A protein surface that mixes exposed hydrocarbon with charge poses an awkward problem: a partner must cover the nonpolar parts without stranding the polar groups beside them. The site on the bacterial acyl-coenzyme A thioesterase THEM4 was of this kind, with loops rich in proline and valine lying next to strands bearing glutamate and arginine. No experiments informed this account; all structures and effects on binding were computed predictions.

The target sequence was MNKQPNSRMCFVCGVQNPVGLHLAFYEDHEKEQVIVHVTIPEAYQGYPGVVHGGIIAAILDEVAGRALLIHGSDEDLMVTLKMDIRYRHPTPVGVPLTAVGWVERPGNHRARVAGEIRLPDGTITAQAEMLLARPPDEFRAAWEPEKPYWKVYPDPPGEPGGWAERP

The starting binder, a miniprotein of 71 residues, was SSLEGLSPSERRREYARRSKGDDTPAGLAKFTRRVLRQLDDAIRTGSPETRRTAKRAKPFWKRLLRYYLSQ

In silico complex, binder last:
Amino acid sequence: MNKQPNSRMCFVCGVQNPVGLHLAFYEDHEKEQVIVHVTIPEAYQGYPGVVHGGIIAAILDEVAGRALLIHGSDEDLMVTLKMDIRYRHPTPVGVPLTAVGWVERPGNHRARVAGEIRLPDGTITAQAEMLLARPPDEFRAAWEPEKPYWKVYPDPPGEPGGWAERP
Amino acid sequence: SSLEGLSPSERRREYARRSKGDDTPAGLAKFTRRVLRQLDDAIRTGSPETRRTAKRAKPFWKRLLRYYLSQ
Repeated sequence: MNKQPNSRMCFVCGVQNPVGLHLAFYEDHEKEQVIVHVTIPEAYQGYPGVVHGGIIAAILDEVAGRALLIHGSDEDLMVTLKMDIRYRHPTPVGVPLTAVGWVERPGNHRARVAGEIRLPDGTITAQAEMLLARPPDEFRAAWEPEKPYWKVYPDPPGEPGGWAERP
Repeated sequence: SSLEGLSPSERRREYARRSKGDDTPAGLAKFTRRVLRQLDDAIRTGSPETRRTAKRAKPFWKRLLRYYLSQ
């Protein structure tokens, strides 16, 4: 599977974000999906033992939106206009999770993407459907100084927050 | 177990099929038992951080199981 680039300071993928999740993203070209493997530590729980629902949303937002990269580049990334999340079960901290995302309907100005989070036994704990739109030109201009940091990095040391010592 | 690739209507039907009984006390207990098993696996095979996280999460999931079994 091909590994996708990470950014500098995104909460989900930013390699220099000291409080971020530092997720690594892989492409499965046979299934046309983006895949993440992650175990969420206690620092990101909501109720004790349970991953905070906002963390679930951040993972789904990123993994689903990144599906646009499978057949594109960072120029094709979009901003989220609407996210519909169904929390099917409480997602445990401390359990290896798989998150996946895919494109349901591509487009030049808008796209629909979806994603889900799975336990090791395949149980779906959460799923999202999203409407994305091409960002305003101002967002693209703001991205230009960030491009040098947008590249494929070595796999992270295993857990969210594991990149805190990076420059 | 994935729902990717299904139409919206197919996805709704498949989810309904897979989730039948999930919101009953017995279904919730079954899910909670699976989580406890996965926490035990994480305690056995995980990184130091994962093992610590799983150990600290386990009491909550045990209480949750007892609650559903009492319903």

The binder's first helix faced the target's E104, E129 and R88. Its second lay across the loops carrying target H89 to V95 and L119 to T123, and its third reached target P41, E42 and P48. Each variant was made from, and compared with, the best design up to that point, called the reference.

R34K/L39F/F60I was predicted to boost binding. In the second helix, K34 kept the arginine's salt bridge to target D121 and hydrogen bond to T123, while F39 extended the leucine's contact with target V95 to P92. In the third helix, I60 still rested on target P48 but gave up V50. Binder Q38 also lost its hold on target L119 and D121. Broader cover of the nonpolar loop may have helped, though no edit was tested alone. All three were carried into the new reference.

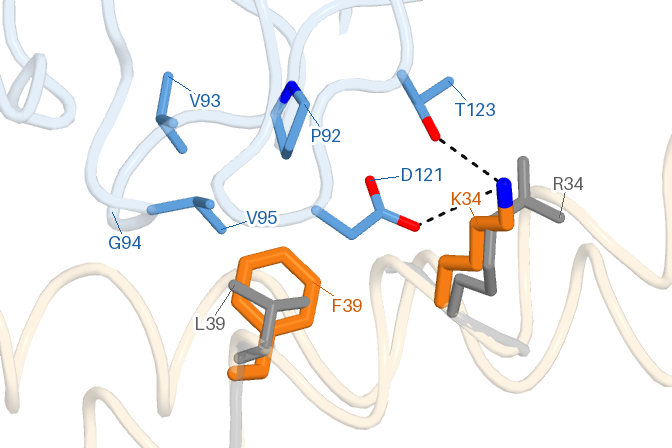
L39F and R34K near target P92, V95, D121 and T123, with old side chains in gray, new ones in orange and target residues in blue. Dashes in these pictures mark polar contacts in a single prediction; some don't hold up in repeat predictions, and the text doesn't count them.

Q38L was computed to be favorable. The glutamine, in the second helix, had lain against target V95 and P120; leucine kept these and added L119. Such a nonpolar patch offers an amide little return for the water it sheds, which probably explained the preference. Binder T53 also gained a hydrogen bond to the backbone of target E42. L38 joined the reference.

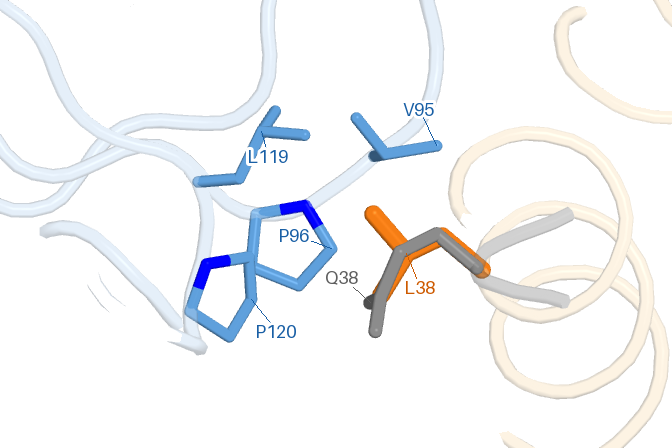
Q38L beside target V95, L119 and P120.

For L6H/F31Q/R56Y, the predicted effect was strongly negative. F31, in the second helix, had nestled against target H89, L119, T123 and T125, whereas glutamine only grazed H89 and T123. Y56 traded the salt bridge to target E42 for packing and a hydrogen bond to Q45, and H6 lost a marginal contact. Removing the ring or the charge could each have been costly. The reference stood.

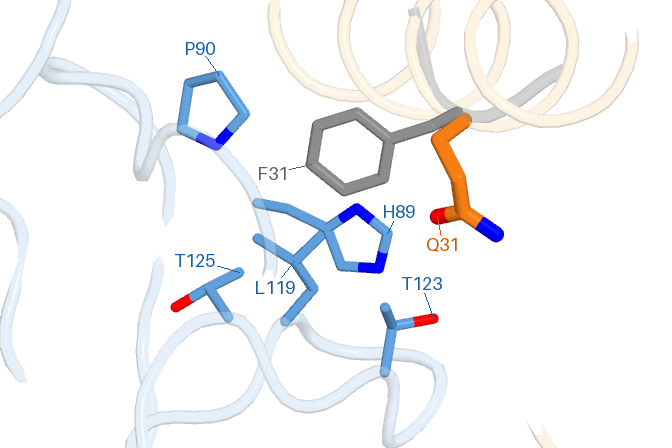
F31Q with target H89, L119, T123 and T125.

E4A left predicted binding essentially unchanged. In the binder's N-terminal loop, the glutamate's hydrogen bond to target Q33 gave way to an alanine contact with W102, and binder S2 and L3 found hydrogen bonds to target E116. The loop seemed able to swap one modest attachment for another. The edit was not adopted.

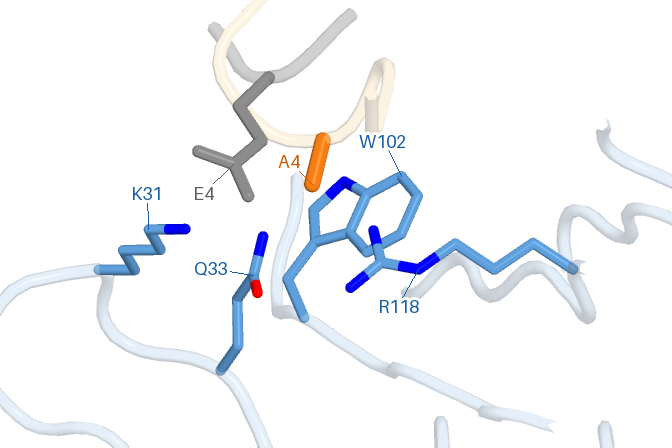
E4A near target K31, Q33, W102 and R118.

L38I made the design less likely to bind, by the model. Isoleucine touched the same target residues, V95, L119 and P120, although contacts elsewhere lapsed, including binder F31 with target T125. The partners alone did not explain the result. Branching next to the backbone may have suited the helix or the patch less well, and leucine stayed.

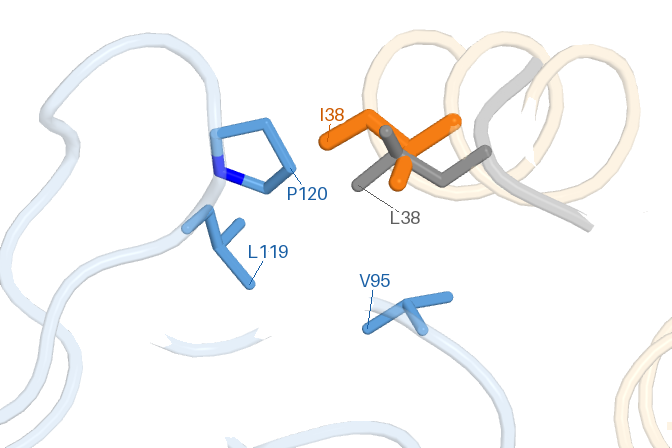
L38I against target V95, L119 and P120.

F31W/E49K/I60L was predicted to diminish binding sharply. W31 retained the phenylalanine's partners and added a hydrogen bond to the backbone of target P90. K49 left target P41 for a salt bridge with E159, and L60 remained on P48. Binder R11, Y15 and T53 each lost an interaction, so the new polar contacts may have come with a poorer overall fit. No single edit could be blamed, and none was kept.

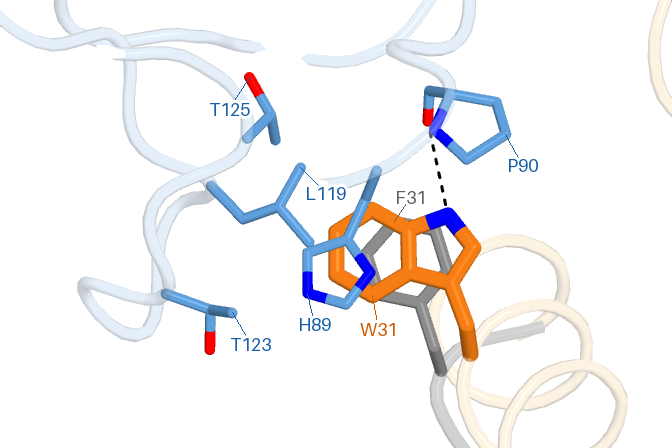
F31W among target H89, P90, L119, T123 and T125.

R11E/K34E/L38F was computed to be highly unfavorable. Reversing the charge at binder position 11, in the first helix, removed the salt bridges to target E104 and E129 and the contact with W102, leaving a new pairing with R86. E34 placed a negative charge near target D121, where lysine had been attracted. F38 covered the leucine's patch and reached D121 too. Mismatched charge was a plausible cause, although the larger ring could have contributed. The variant was set aside.

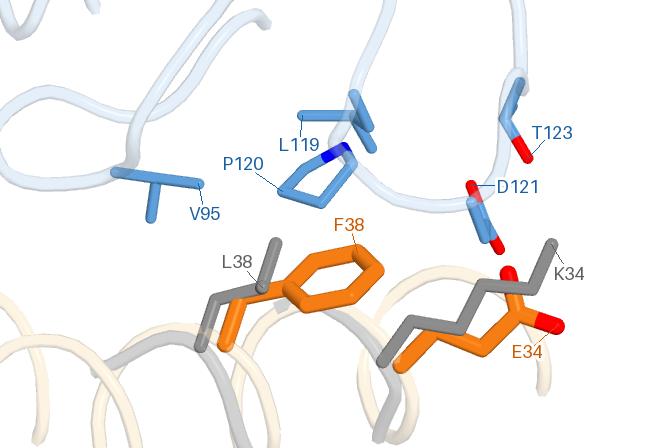
L38F and K34E near target V95, L119, P120, D121 and T123.

With A57P, the predicted effect was large and negative. The alanine had only brushed target G49 and V93. Proline sat more firmly on V93, but binder F39 lost target P92 and binder R11 lost W102. Proline has no backbone amide hydrogen to donate and probably distorted the third helix, outweighing any local gain. Alanine remained.

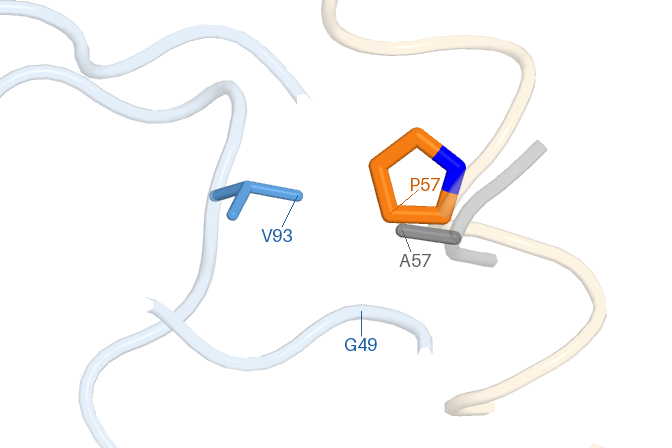
A57P next to target G49 and V93.

S1A/R12K/T53P was much less likely to bind, by the model. T53 had spanned target P41, E42, V93 and G94 and hydrogen-bonded to the E42 backbone; proline held only G94. K12 did not reproduce the arginine's salt bridge to target E129, and A1 lost a faint contact with R118. A proline in the third helix was again a likely culprit, though not isolated here. The reference was unchanged.

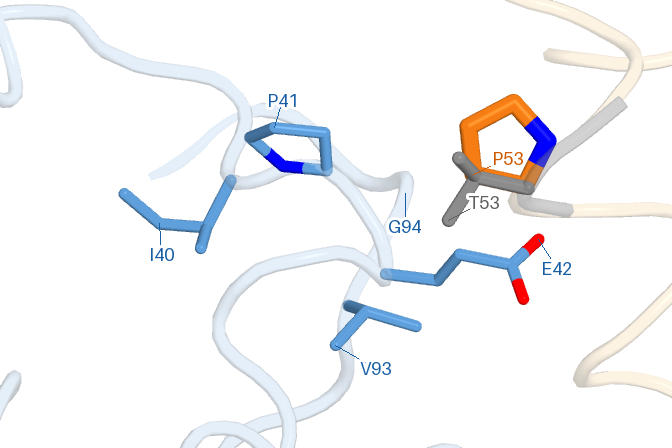
T53P with target P41, E42, V93 and G94.

S1L/L38N/E49R was predicted to diminish binding. The shorter, polar N38 still met target V95 and P120 but not L119, much like the earlier glutamine. R49 had no lasting partner in place of target P41, and L1 merely skimmed D121. The outcome fitted a preference for leucine at position 38 without proving it, and the edits were dropped.

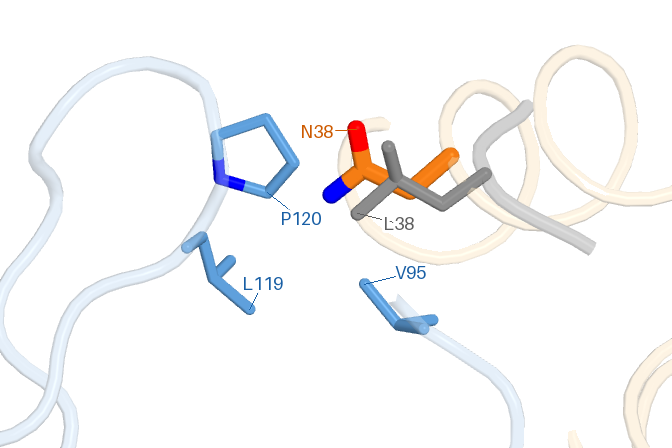
L38N beside target V95, L119 and P120.

The predicted effect of F31I/V35M/A42Q, all in the second helix, was strongly negative. I31 kept only target H89 of the phenylalanine's partners. M35 added target L119 to the valine's contact with P92, and Q42 reached P96, where alanine had scarcely met G94. These additions apparently could not replace the broad face of an aromatic ring, or brought costs of their own. None was retained.

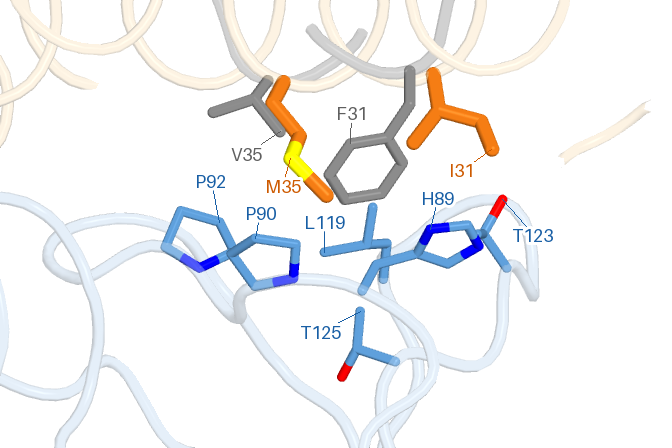
F31I and V35M near target H89, P92, L119, T123 and T125.

V35T/R56P/I60A was computed to be very unfavorable. P56 abolished the salt bridge to target E42 and put a proline into the third helix. T35 and A60 still touched target P92 and P48, respectively, but offered less nonpolar surface. Contacts shifted elsewhere, with binder F39 gaining target V93 and binder F31 losing T123, suggesting an altered seating of the helices. The reference held.

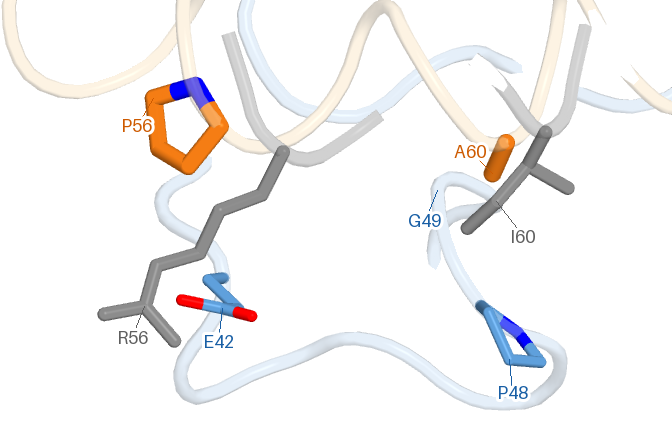
I60A and R56P with target E42, P48 and G49.

L3E/E4A/Y15W was predicted to boost binding. In the first helix, Y15 had rested on target R88 and I124. Tryptophan instead lay on the strands, against W102, A114, E116, Q127 and A128, and hydrogen-bonded to E116. An indole suits such a surface, combining a wide flat face with a hydrogen-bond donor.

E3 and A4 gave up target I124 and Q33 and only grazed E104, while binder R11 lost E129. However, the backbone of binder L6 now hydrogen-bonded to target E104 and R112, and binder P8 settled against R112. All three edits entered the reference.

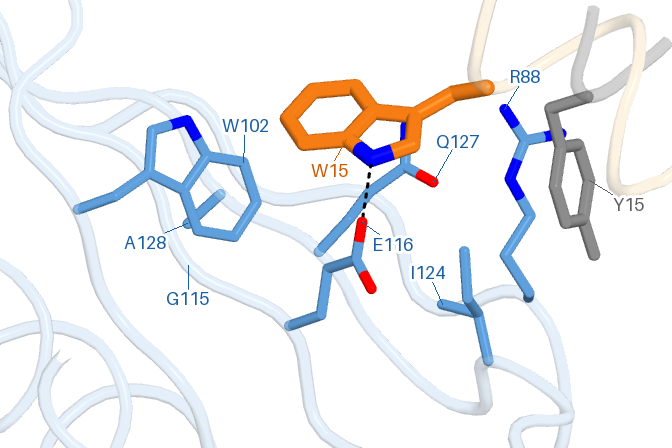
Y15W among target R88, W102, E116, I124, Q127 and A128.

The reversal W15Y was computed to be unfavorable. Tyrosine left the strands for target I124, touching it and hydrogen-bonding to its backbone, and the attachments of binder L6 and P8 disappeared. Because E3 and A4 were still present, this variant isolated a contribution from the tryptophan, which seemed also to help position the N-terminal segment. W15 stayed.

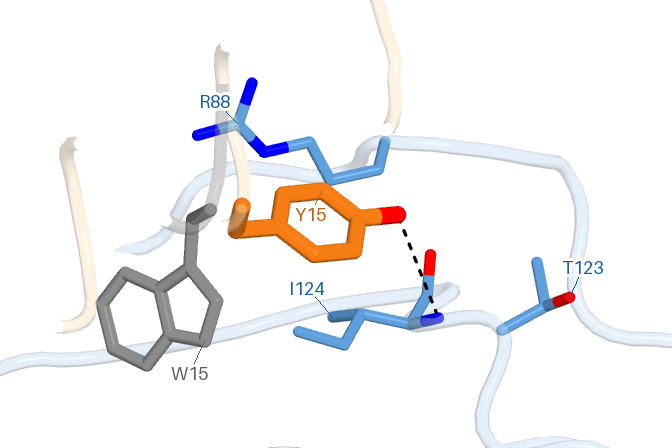
W15Y near target R88, T123 and I124, with the old binder laid onto the new pose.

S19D made binding less likely, by the model. The serine, in the first helix, had leaned on target R88. Aspartate formed salt bridges with R86 and R88, and binder D22 also paired with R88. Yet binder L6 lost its backbone hydrogen bonds and binder R12 its salt bridge to target E129. The new attraction may have drawn the helix away from a better position, and serine was kept.

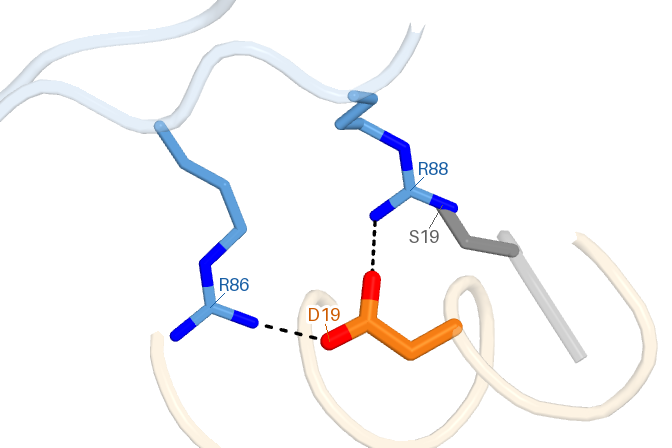
S19D with target R86 and R88, the old binder laid onto the new pose.

A4L/P8I/S19F was predicted to diminish binding greatly. Neither L4 nor I8 found a lasting partner, so the proline's contact with target R112 was forfeited. F19 added target I124 to R88, but the L6 backbone bonds and the contact of binder R11 with target W102 vanished. Proline is well tolerated at the start of a helix and may have helped organize this end of the binder. The variant was discarded.

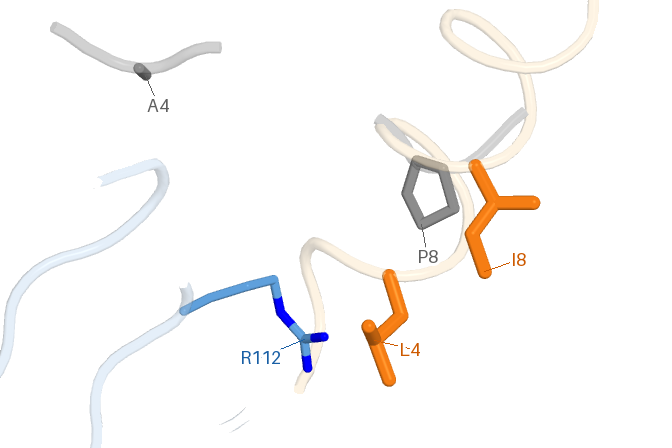
A4L and P8I near target R112, with the old binder laid onto the new pose.

For L28G/L38V/A54M, the predicted effect was severely negative, and the model could not place the binder reliably. L38 had covered target V95, L119 and P120, whereas L28 and A54 had only brushed H89 and G94. Glycine and valine might have weakened the second helix, and methionine might have crowded the third, but there were no dependable contacts to judge by. The reference was retained.

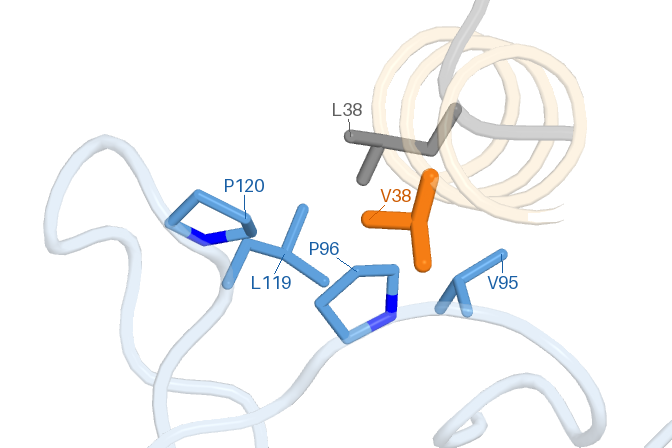
L38V near target V95, L119 and P120, with the variant laid onto the earlier design's pose.

E3D/A16G/K34I was computed to be strongly unfavorable. I34 still touched target D121 but could supply neither the salt bridge nor the hydrogen bond to T123, and it lost L119. D3 and G16 involved only marginal contacts, although glycine could have loosened the first helix; binder L6 and R12 both lost their polar links. Leaving D121 without a countercharge was one likely cost. The edits were not kept.

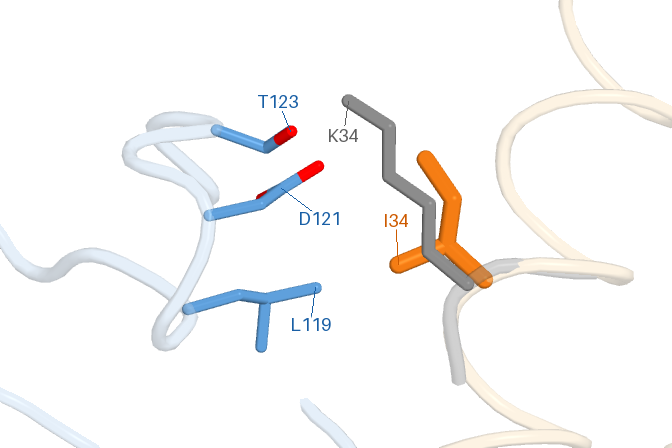
K34I beside target L119, D121 and T123.

T50Y/R52N/W61Q, all in the third helix, was far less likely to bind, by the model. Y50 expanded the threonine's contact with target T39 to P41 and G94 and hydrogen-bonded to the T39 backbone. Position 52 had no regular partner before or after. Q61, however, lost the tryptophan's packing on target P90 and P92 and its hydrogen bond to the G49 backbone. That loss was the most evident explanation, though it was not tested separately. The reference stood.

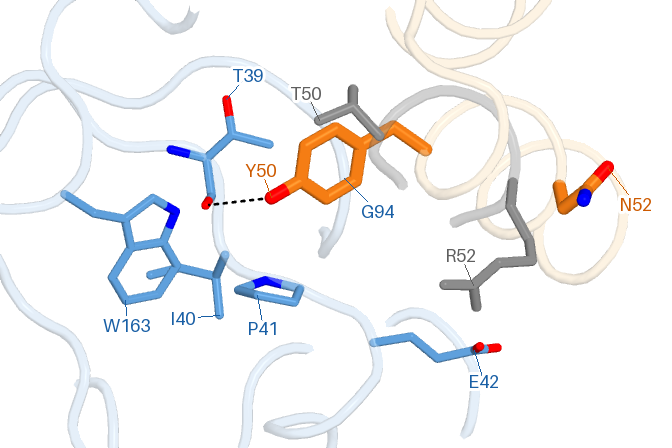
T50Y and R52N near target T39, P41, E42 and G94.

The best design overall was thus the reference formed by L3E/E4A/Y15W, which also carried R34K, Q38L, L39F and F60I. Its interface was modeled with confidence, and it was predicted to bind far better than the starting design.

Its sequence was SSEAGLSPSERRREWARRSKGDDTPAGLAKFTRKVLRLFDDAIRTGSPETRRTAKRAKPIWKRLLRYYLSQ

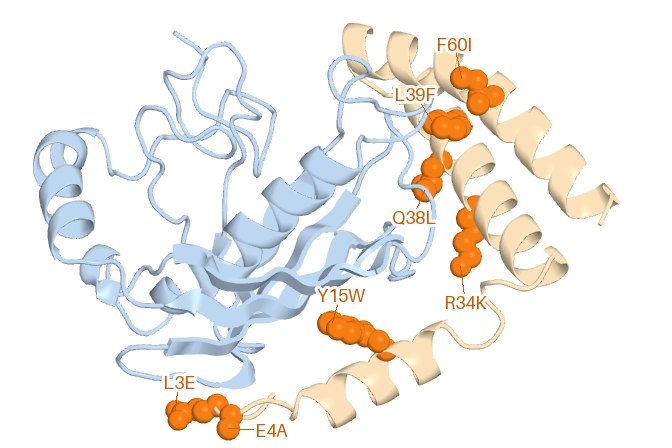
The final complex, with the target in pale blue, the binder in pale orange and side chains that differ from the start as orange spheres.

The predictions favored a binder that covered the target's nonpolar patches with closely fitted side chains. The clearest preferences, each supported by single edits, were tryptophan at binder position 15, on the strands around target W102 and E116, and leucine at 38, on target V95, L119 and P120. Combined edits gave less direct support to binder F31 between target H89 and L119, F39 on target P92 and V95, and W61 against target P90 and P92, with binder T53 bridging the loops at target E42 and V93.

Around these, the favored design answered the target's acids with positive charge: binder R11 with E104, R12 with E129, K34 with D121 and R56 with E42. It also preserved the attachment of binder L6 and P8 near target R112. The predictions argued against proline within the third helix, polar or beta-branched residues at position 38 and, more tentatively, against removing the aromatic rings or the positive charges. An added salt bridge or hydrogen bond was no assurance of better predicted binding when established contacts were lost alongside it.